The target is the molybdopterin synthase sulfur carrier subunit from an Acidobacteriota bacterium.

Target sequence: MKVTMRYFARVAELTGCQDQQLELAPGTTAGQALAEVARRHPALGATGFSPLLAVNREHAAASRVLADGDEVAIFPPVSGG

Starting minibinder sequence: SLSWEEKKKIFLEKLKERIKNASEKDKKKIISAFEKILEEAEKTGDKDSVLEIIEYYAGSPKLKKNGGAEIVEDFKNAFFQ

This is the structural model for those sequences.
């Protein structure tokens, strides 16, 4: 299944792009997609990364199961704590 | 010369009015998301990143039908003058 990642603010800076298409196994959650992004972009994992997530422009928990064609947005929390 | 907290309160009151016809479940989610966004913005003062996030959420199907463009203007008026 294919999803479109959207990266905002510092996340876009750390990934070097504003968006990216991922191909994921069916049943992948938003949190699992985030882990794949962190694996592809180690700079994200190095920052104590705990972002806000949106799926199709709605706030989503990491447990949200993704569907083909979903858009997953990652926003930085501004405090590293 | 309103404080950040006063500006946040004014914006959230306007948000509640603009989404008054949404379900109680949706209202809680939308208000909570905007509260979290504004709390993170207060910590960093990074208004431009916050505006991007506000614009992204305001483009959602639920908010587009409930005055999403006006929500963006309300944010600009409260925080950017």
């Amino acid at each position: 299944m294919k999803v479109t990642m959207r990266y905002f603010a510092r996340v876009a800076e750390l990934t070097g792009c504003q968006d990216q298409q991922l191909e994921l196994a069916p049943g992948t959650t938003a949190g699992q997609a985030l882990a794949e992004v962190a694996r592809r972009h180690p700079a994200l994992g190095a920052t104590g990364f705990s972002p806000l997530l949106a799926v199709n422009r709605e706030h989503a928990a990491a447990s949200r199961v993704l569907a083909d064609g979903d858009e997953v947005a990652i926003f930085p929390p501004v405090s590293g704590g | 010369s309103l404080s950040w907290e006063e500006k946040k309160k004014i914006f959230l009151e306007k948000l509640k009015e603009r989404i008054k016809n949404a379900s109680e479940k949706d209202k809680k989610k939308i208000i909570s998301a905007f509260e979290k966004i504004l709390e993170e913005a207060e910590k960093t003062g990074d208004k431009d990143s916050v505006l991007e996030i506000i614009e992204y959420y305001a483009g959602s199907p639920k908010l587009k039908k409930n005055g999403g463009a006006e929500i963006v203007e309300d944010f600009k008026n409260a925080f950017f003058q």

All the complexes described here are computer models, and the binding outcomes are predictions drawn from them, not measurements.

The first trial makes K36M+S49W+Y56R in the starting design, and predicted affinity is lower. Before the edits, binder Lys36 rests against target Leu52, while binder Ser49 only grazes target Ala9. Binder Tyr56 does much more: it packs against the target's Phe8, Arg57, Glu71, Ala73 and Phe75, hydrogen bonds to Glu71, and uses its backbone to hydrogen bond to Arg57. The variant cannot be placed reliably on the target, so its new contacts are unknown. Trading a well-surrounded aromatic ring for a flexible, charged arginine is a plausible cause, but the bulky tryptophan or the methionine could also contribute. The starting design remains the running best.

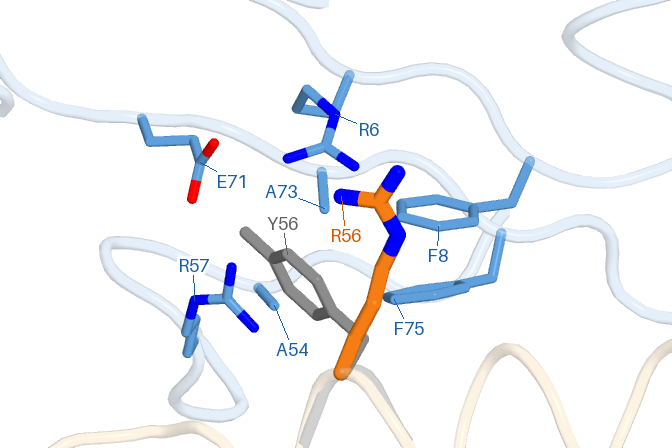
Y56R, with the variant laid onto the earlier design's pose near target Phe8, Arg57, Glu71 and Phe75; the old side chain is gray, the new one orange and the target's residues blue. Here and below, any dashes link polar atoms that lie close in one sampled model; the description keeps to bonds found in a majority of the models.

The next trial, K29S+Y57L, is predicted to stabilize the complex. Binder Lys29, in helix 2, has no consistent target contact, and the serine replacing it just reaches target His59. In helix 3, binder Tyr57 lies across the target's Ala54, Glu58, His59 and Phe75, whereas leucine keeps only Phe75, a natural partner for a hydrophobic side chain. Binder Ala33 now packs against target His59, and binder Glu40 loses a hydrogen bond to the backbone of target Val78. The smaller side chains may let helix 2 settle against the histidine, though this trial cannot divide the credit between them. Both edits are carried forward.

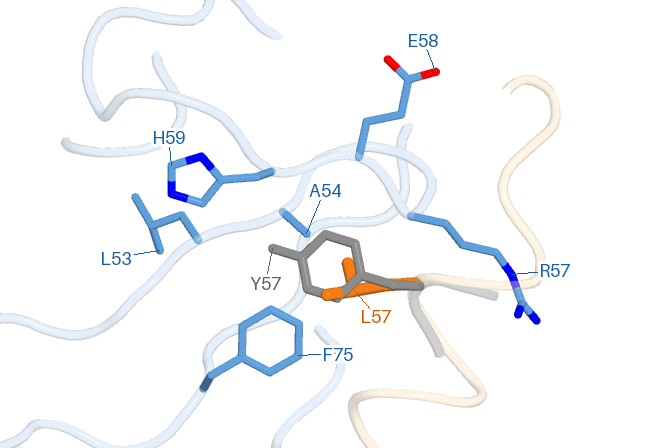
Y57L beside the target's Ala54, Glu58, His59 and Phe75.

With K43Y+Y56H+L57Q, predicted affinity falls below that of the running best. Binder Lys43 has no steady contact at this point, but the other edits replace Tyr56 and Leu57, which both lean on target Phe75. Histidine is smaller and more polar than tyrosine, and glutamine puts an amide where leucine offered hydrocarbon. No dependable pose emerges, so a poorer match to the target's hydrophobic surface is only an inference. The edits are dropped.

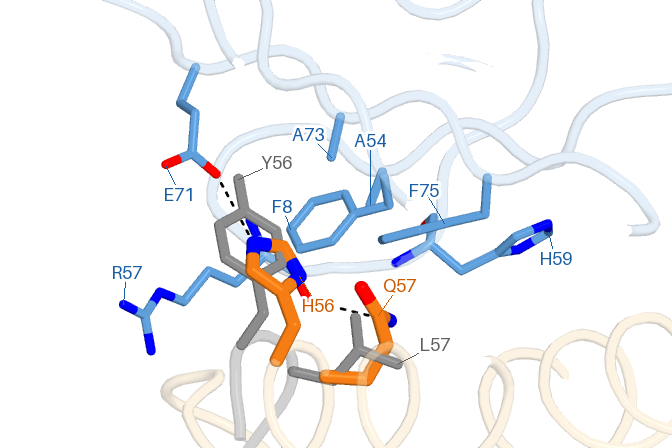
Y56H and L57Q near the target's Phe8, Arg57, Glu71 and Phe75.

L57K+G59N is predicted to destabilize the complex severely. In the running best, binder Leu57 packs against target Phe75, and binder Gly59 lightly touches target Arg57. Lysine would bring a charge toward a nonpolar patch, while asparagine adds a side chain near the end of helix 3, where glycine may be useful for its small size or backbone freedom. The modeling finds no convincing placement for this variant, leaving either explanation open. Neither edit is kept.

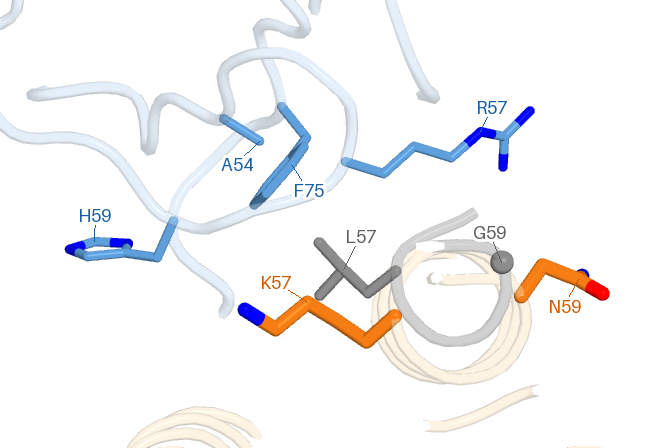
L57K and G59N with the target's Ala54, Arg57, His59 and Phe75.

Y56Q, made on its own, gives a much lower predicted affinity. Here the effect can be assigned to binder Tyr56. Glutamine can form hydrogen bonds, but it lacks the broad, rigid ring that lies among the target's Phe8, Ala73 and Phe75 and holds a hydroxyl out to Glu71. The variant's position on the target is again uncertain. This suggests that the tyrosine anchors the interface, and that losing it may account for much of the trouble in the earlier arginine and histidine variants. Tyr56 stays.

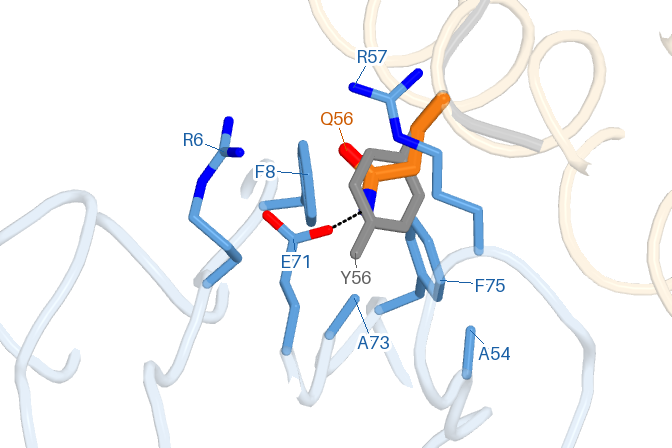
Y56Q among the target's Phe8, Ala54, Arg57, Glu71, Ala73 and Phe75.

For E40N, predicted affinity is higher. Binder Glu40, in helix 2, packs against target Val78, and the shorter asparagine packs against the neighboring Pro77 instead. This stretch near the target's C terminus offers nonpolar side chains and backbone groups, with no adjacent positive side chain to pair with a carboxylate. A compact, neutral amide is probably easier to accommodate there. Asn40 joins the running best.

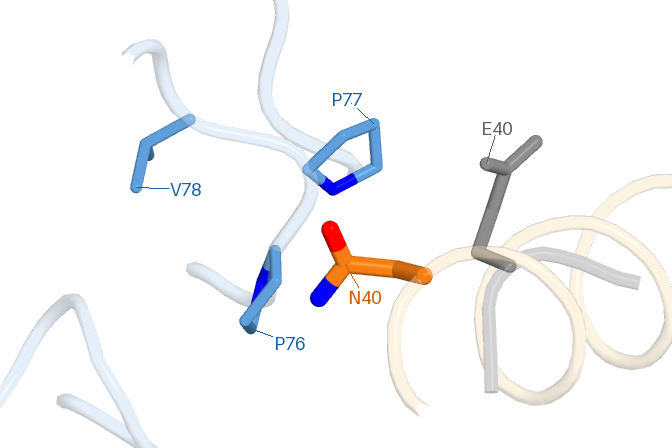
E40N next to the target's Pro76, Pro77 and Val78.

The combination S29H+K62H is predicted to destabilize the complex. In the model of the current running best, binder Ser29 hydrogen bonds to target His59 through both its side chain and its backbone. Histidine at that position still packs against His59 but makes neither bond. Meanwhile, binder Lys62 in helix 4 lies against target Glu58, and its replacement, shorter and mostly uncharged, hardly reaches that acid. Both changes give up a chemically sensible pairing, so either could be responsible, and both are discarded.

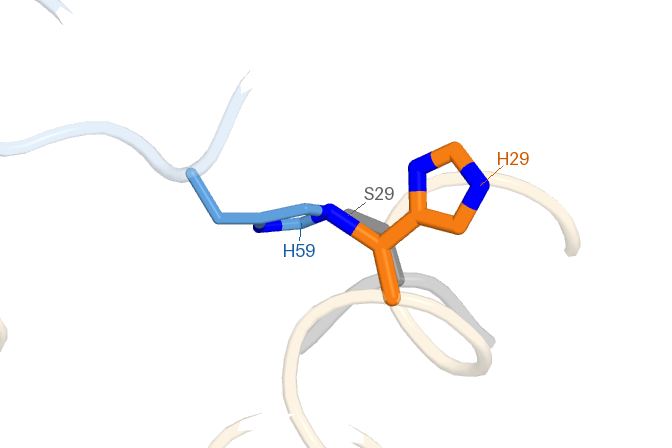
S29H facing target His59.

E55D leaves predicted affinity about the same. Binder Glu55 makes only glancing contact with target Arg57, and so does aspartate. The edit keeps the negative charge and shortens a side chain at the fringe of the interface, which fits the lack of a clear effect. The running best keeps Glu55.

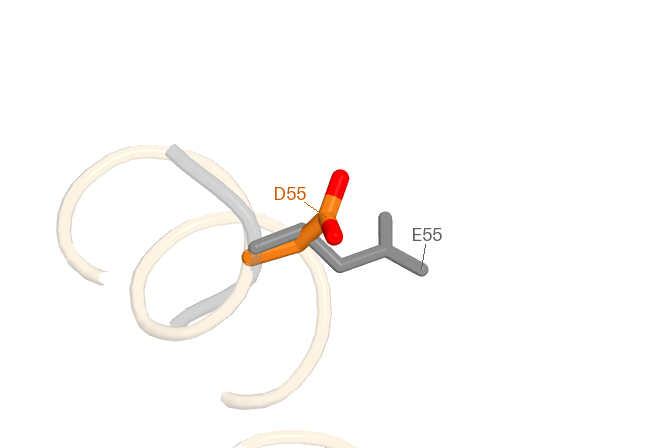
E55D, with no target residue close enough to be drawn.

Predicted affinity rises with A22L+P61Q+A69E. Binder position 22, in a loop, and position 69, in helix 5, have no steady contact with the target before or after. Binder Pro61, in helix 4, brushes the target's Asn56 and Glu58, and glutamine gives up even that. The contacts do not explain the gain. An effect on the binder's own fold is possible, but no single edit can be credited. All three are carried forward.

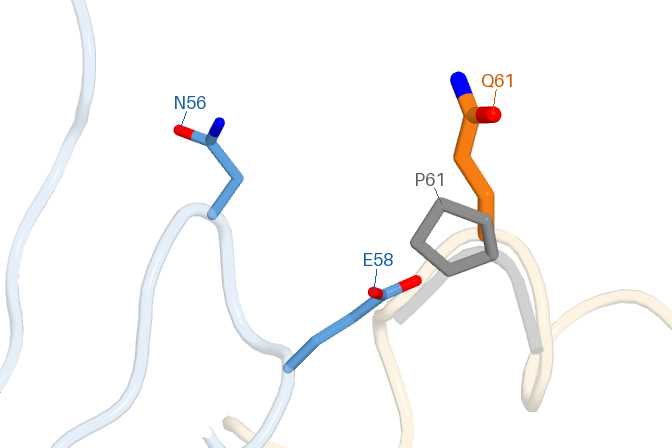
P61Q near the target's Asn56 and Glu58.

After E52Y+Y56F, predicted affinity is far lower. Binder position 52 packs against target Phe8 whether it is glutamate or tyrosine. Binder Phe56 still contacts the target's Phe8, Arg57, Glu71 and Ala73, but without a hydroxyl it cannot hydrogen bond to Glu71. Its packing on target Phe75 and its backbone bond to Arg57 also vanish, as does the backbone bond from binder Ser29 to target His59. The hydroxyl may help hold the ring in register, although the added bulk at binder position 52 could equally be disturbing the fit. The running best is unchanged.

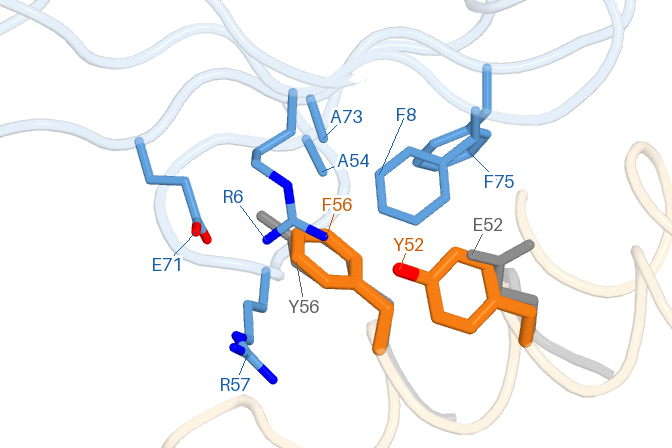
Y56F and E52Y around the target's Phe8, Arg57, Glu71 and Phe75.

S29K+N40E+E69K, which includes a return to the starting residues at binder positions 29 and 40, is predicted to destabilize the complex strongly. Lys29 exchanges the serine's hydrogen bonds to target His59 for a salt bridge with target Glu58, but also comes close to the like charge of target Arg64. Binder Glu40 packs against target Pro77 as the asparagine did, and binder position 69 remains off the interface. Binder Ile53 also loses its packing against target Phe8. The new salt bridge evidently does not make up for the rest, and the set is rejected.

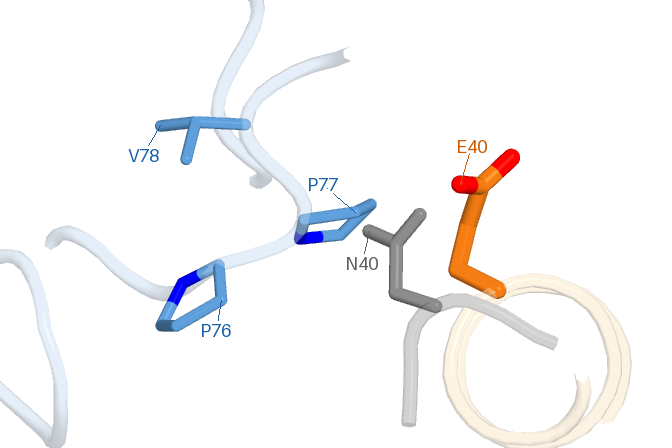
N40E alongside the target's Pro76, Pro77 and Val78.

A41M+E52Q lowers predicted affinity. Binder position 41 has no regular target contact as either alanine or methionine. Binder Glu52 packs against target Phe8, presumably through the hydrocarbon part of its side chain, while glutamine only skims the ring. Binder Ser49 gains contact with target Ala9, without rescuing the result. Looser packing at Phe8 is one possible reason, and methionine altering how the binder's helices fit together is another. Both edits are set aside.

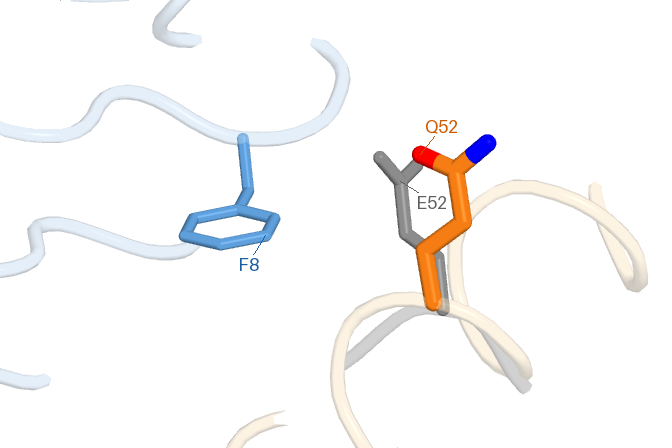
E52Q next to target Phe8.

The single edit N40K brings a large drop in predicted affinity. Binder Asn40 packs against target Pro77, whereas lysine makes only faint contact with the target's Val78 and Ser79. The binder appears to shift. Its Thr44 gains a hydrogen bond to the backbone of target Val78, and its Tyr56 and Leu57 pick up target Ala54 and Glu58, respectively. However, binder Ser29 loses its hydrogen bonds to target His59, and binder Lys36 leaves target Leu52. Since both glutamate and lysine fare worse than asparagine, this position seems to disfavor long, charged side chains of either sign. Asn40 is retained.

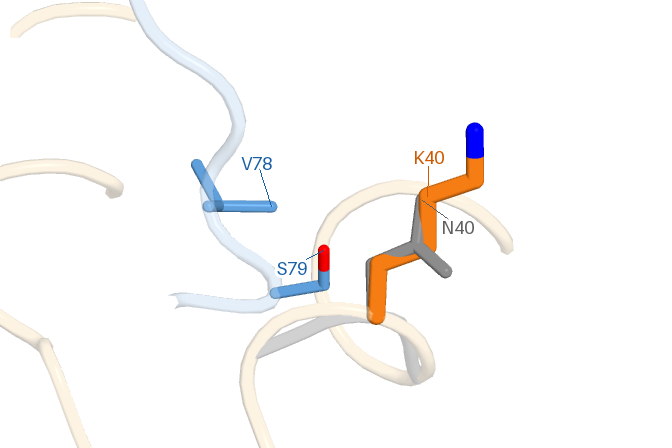
N40K, with the old binder laid onto the new pose near the target's Val78 and Ser79.

With E70K, predicted affinity is essentially unchanged. Binder position 70 sits in helix 5 and makes no steady contact with the target in either form. Reversing a charge away from the interface appears to matter little here, and the edit is not adopted.

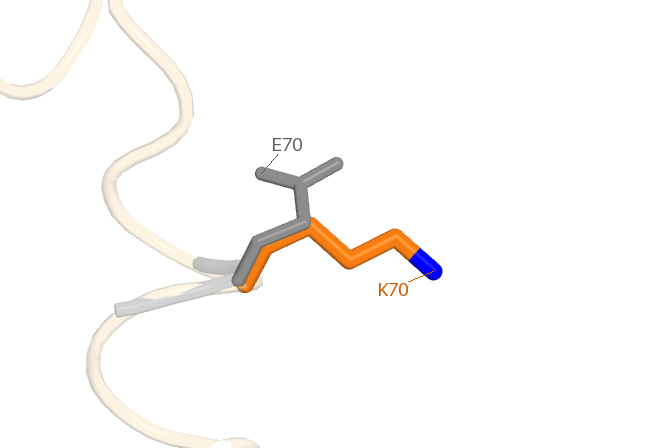
E70K, with no target residue near enough to appear.

When S29K is tried alone, predicted affinity is much lower. The lysine packs against target His59 and hydrogen bonds to its backbone, but the serine's own bonds to that residue are gone, and binder Ile37 loses its packing against target Leu52. A longer side chain probably keeps helix 2 from seating as closely, which would also fit the histidine variant. This isolates the value of Ser29 in the present design and suggests that it contributed to the earlier gain from K29S+Y57L. The serine stays.

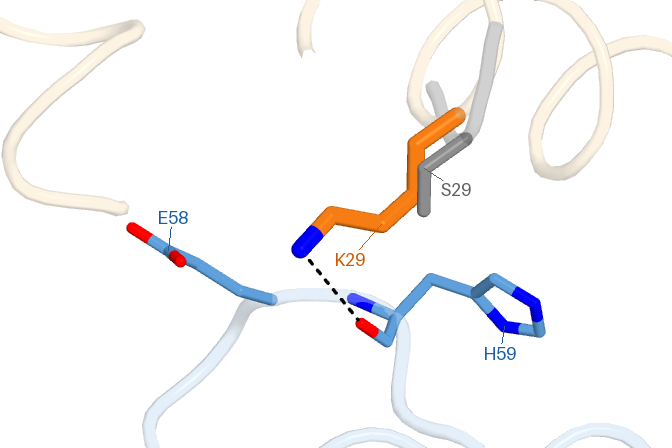
S29K beside the target's Glu58 and His59.

S60R is predicted to destabilize the complex markedly. Binder Ser60, in the loop after helix 3, packs against target Arg57. Arginine keeps that contact and adds packing and a salt bridge with target Glu58. At the same time, binder Lys62 loses its contact with Glu58, and binder Ser29 loses its hydrogen bonds to target His59. The arginine seems to compete for an acid that already has a partner, unsettling the contacts around it. It is not carried forward.

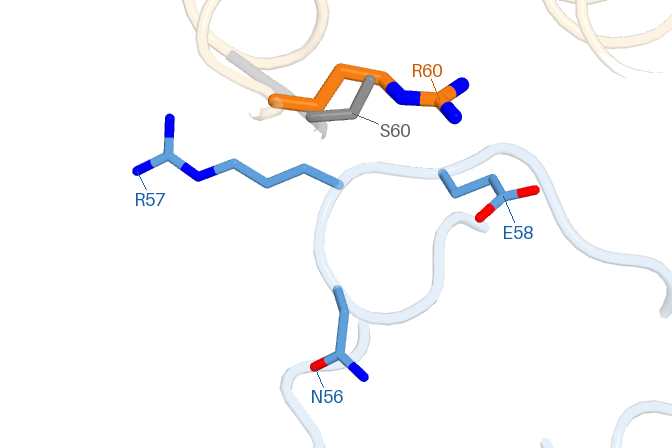
S60R against the target's Asn56, Arg57 and Glu58.

V50A is predicted to stabilize the complex. Binder position 50, in helix 3, has no steady target contact as valine or alanine, and the only change elsewhere is that binder Asn40 stops packing against target Pro77. The contacts offer no explanation for this improvement. Alanine favors helices more than valine does, and its smaller size could adjust the binder's internal packing, but both ideas are conjecture. The edit is kept.

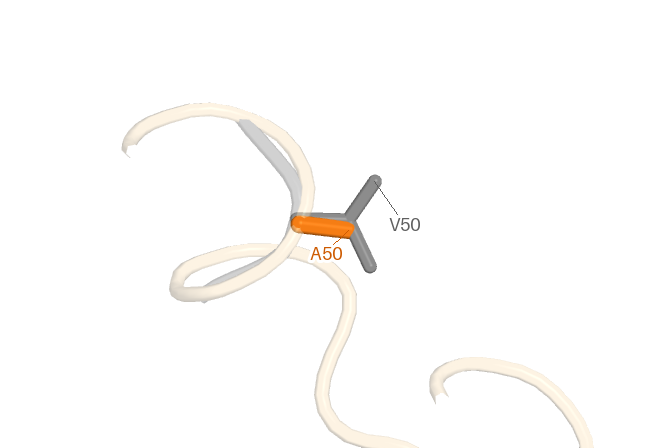
V50A, with no target residue close enough to be shown.

That makes the V50A variant the best design overall. It carries A22L+K29S+E40N+V50A+Y57L+P61Q+A69E relative to the start, its predicted affinity is far higher, and its interface is modeled with confidence.

Final sequence: SLSWEEKKKIFLEKLKERIKNLSEKDKKSIISAFEKILENAEKTGDKDSALEIIEYLAGSQKLKKNGGEEIVEDFKNAFFQ

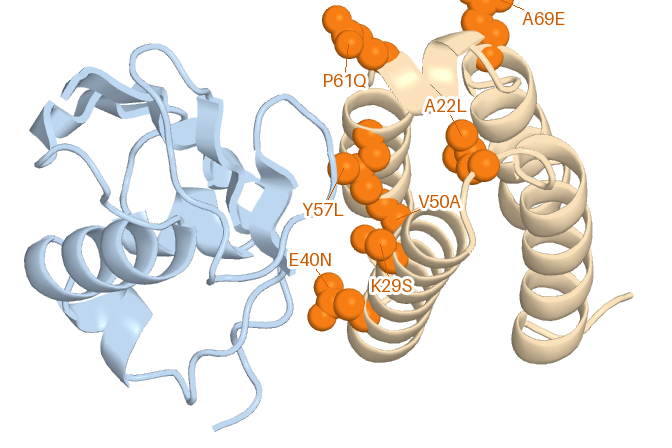
The whole final complex, with the target pale blue, the binder pale orange and the side chains that differ from the start as orange spheres.

For this target, the predictions favor a binder that covers the exposed strand surface around Phe8, Ala73 and Phe75 while hydrogen bonding at its edges. Binder position 56 is best left as tyrosine, with its ring on that surface, its hydroxyl on target Glu71 and its backbone bonded to target Arg57. Around it, binder Ile53 supplies hydrophobic packing against target Phe8 and Phe75, Leu57 against Phe75, and Glu52 leans on Phe8. Every variant with a polar replacement at binder position 56 or 57 fares worse, though only Y56Q is tested alone.

Along helix 2, the models favor a small hydrogen-bonding serine at binder position 29 and the small Ala33 against target His59, with binder Lys36 and Ile37 covering target Leu52. Binder position 40 does best with the short, neutral asparagine, even though its contact with target Pro77 does not persist in the final model. At the target's Arg57 and Glu58, the preferred arrangement is a small Ser60 on the binder, with Lys62 providing the salt bridge.

The predictions argue against replacing binder Tyr56, putting long, charged side chains at binder positions 29, 40 or 60, and gaining a salt bridge at the expense of the hydrogen bonds to target His59. They also show that edits away from the interface can help, for reasons the modeled contacts do not reveal.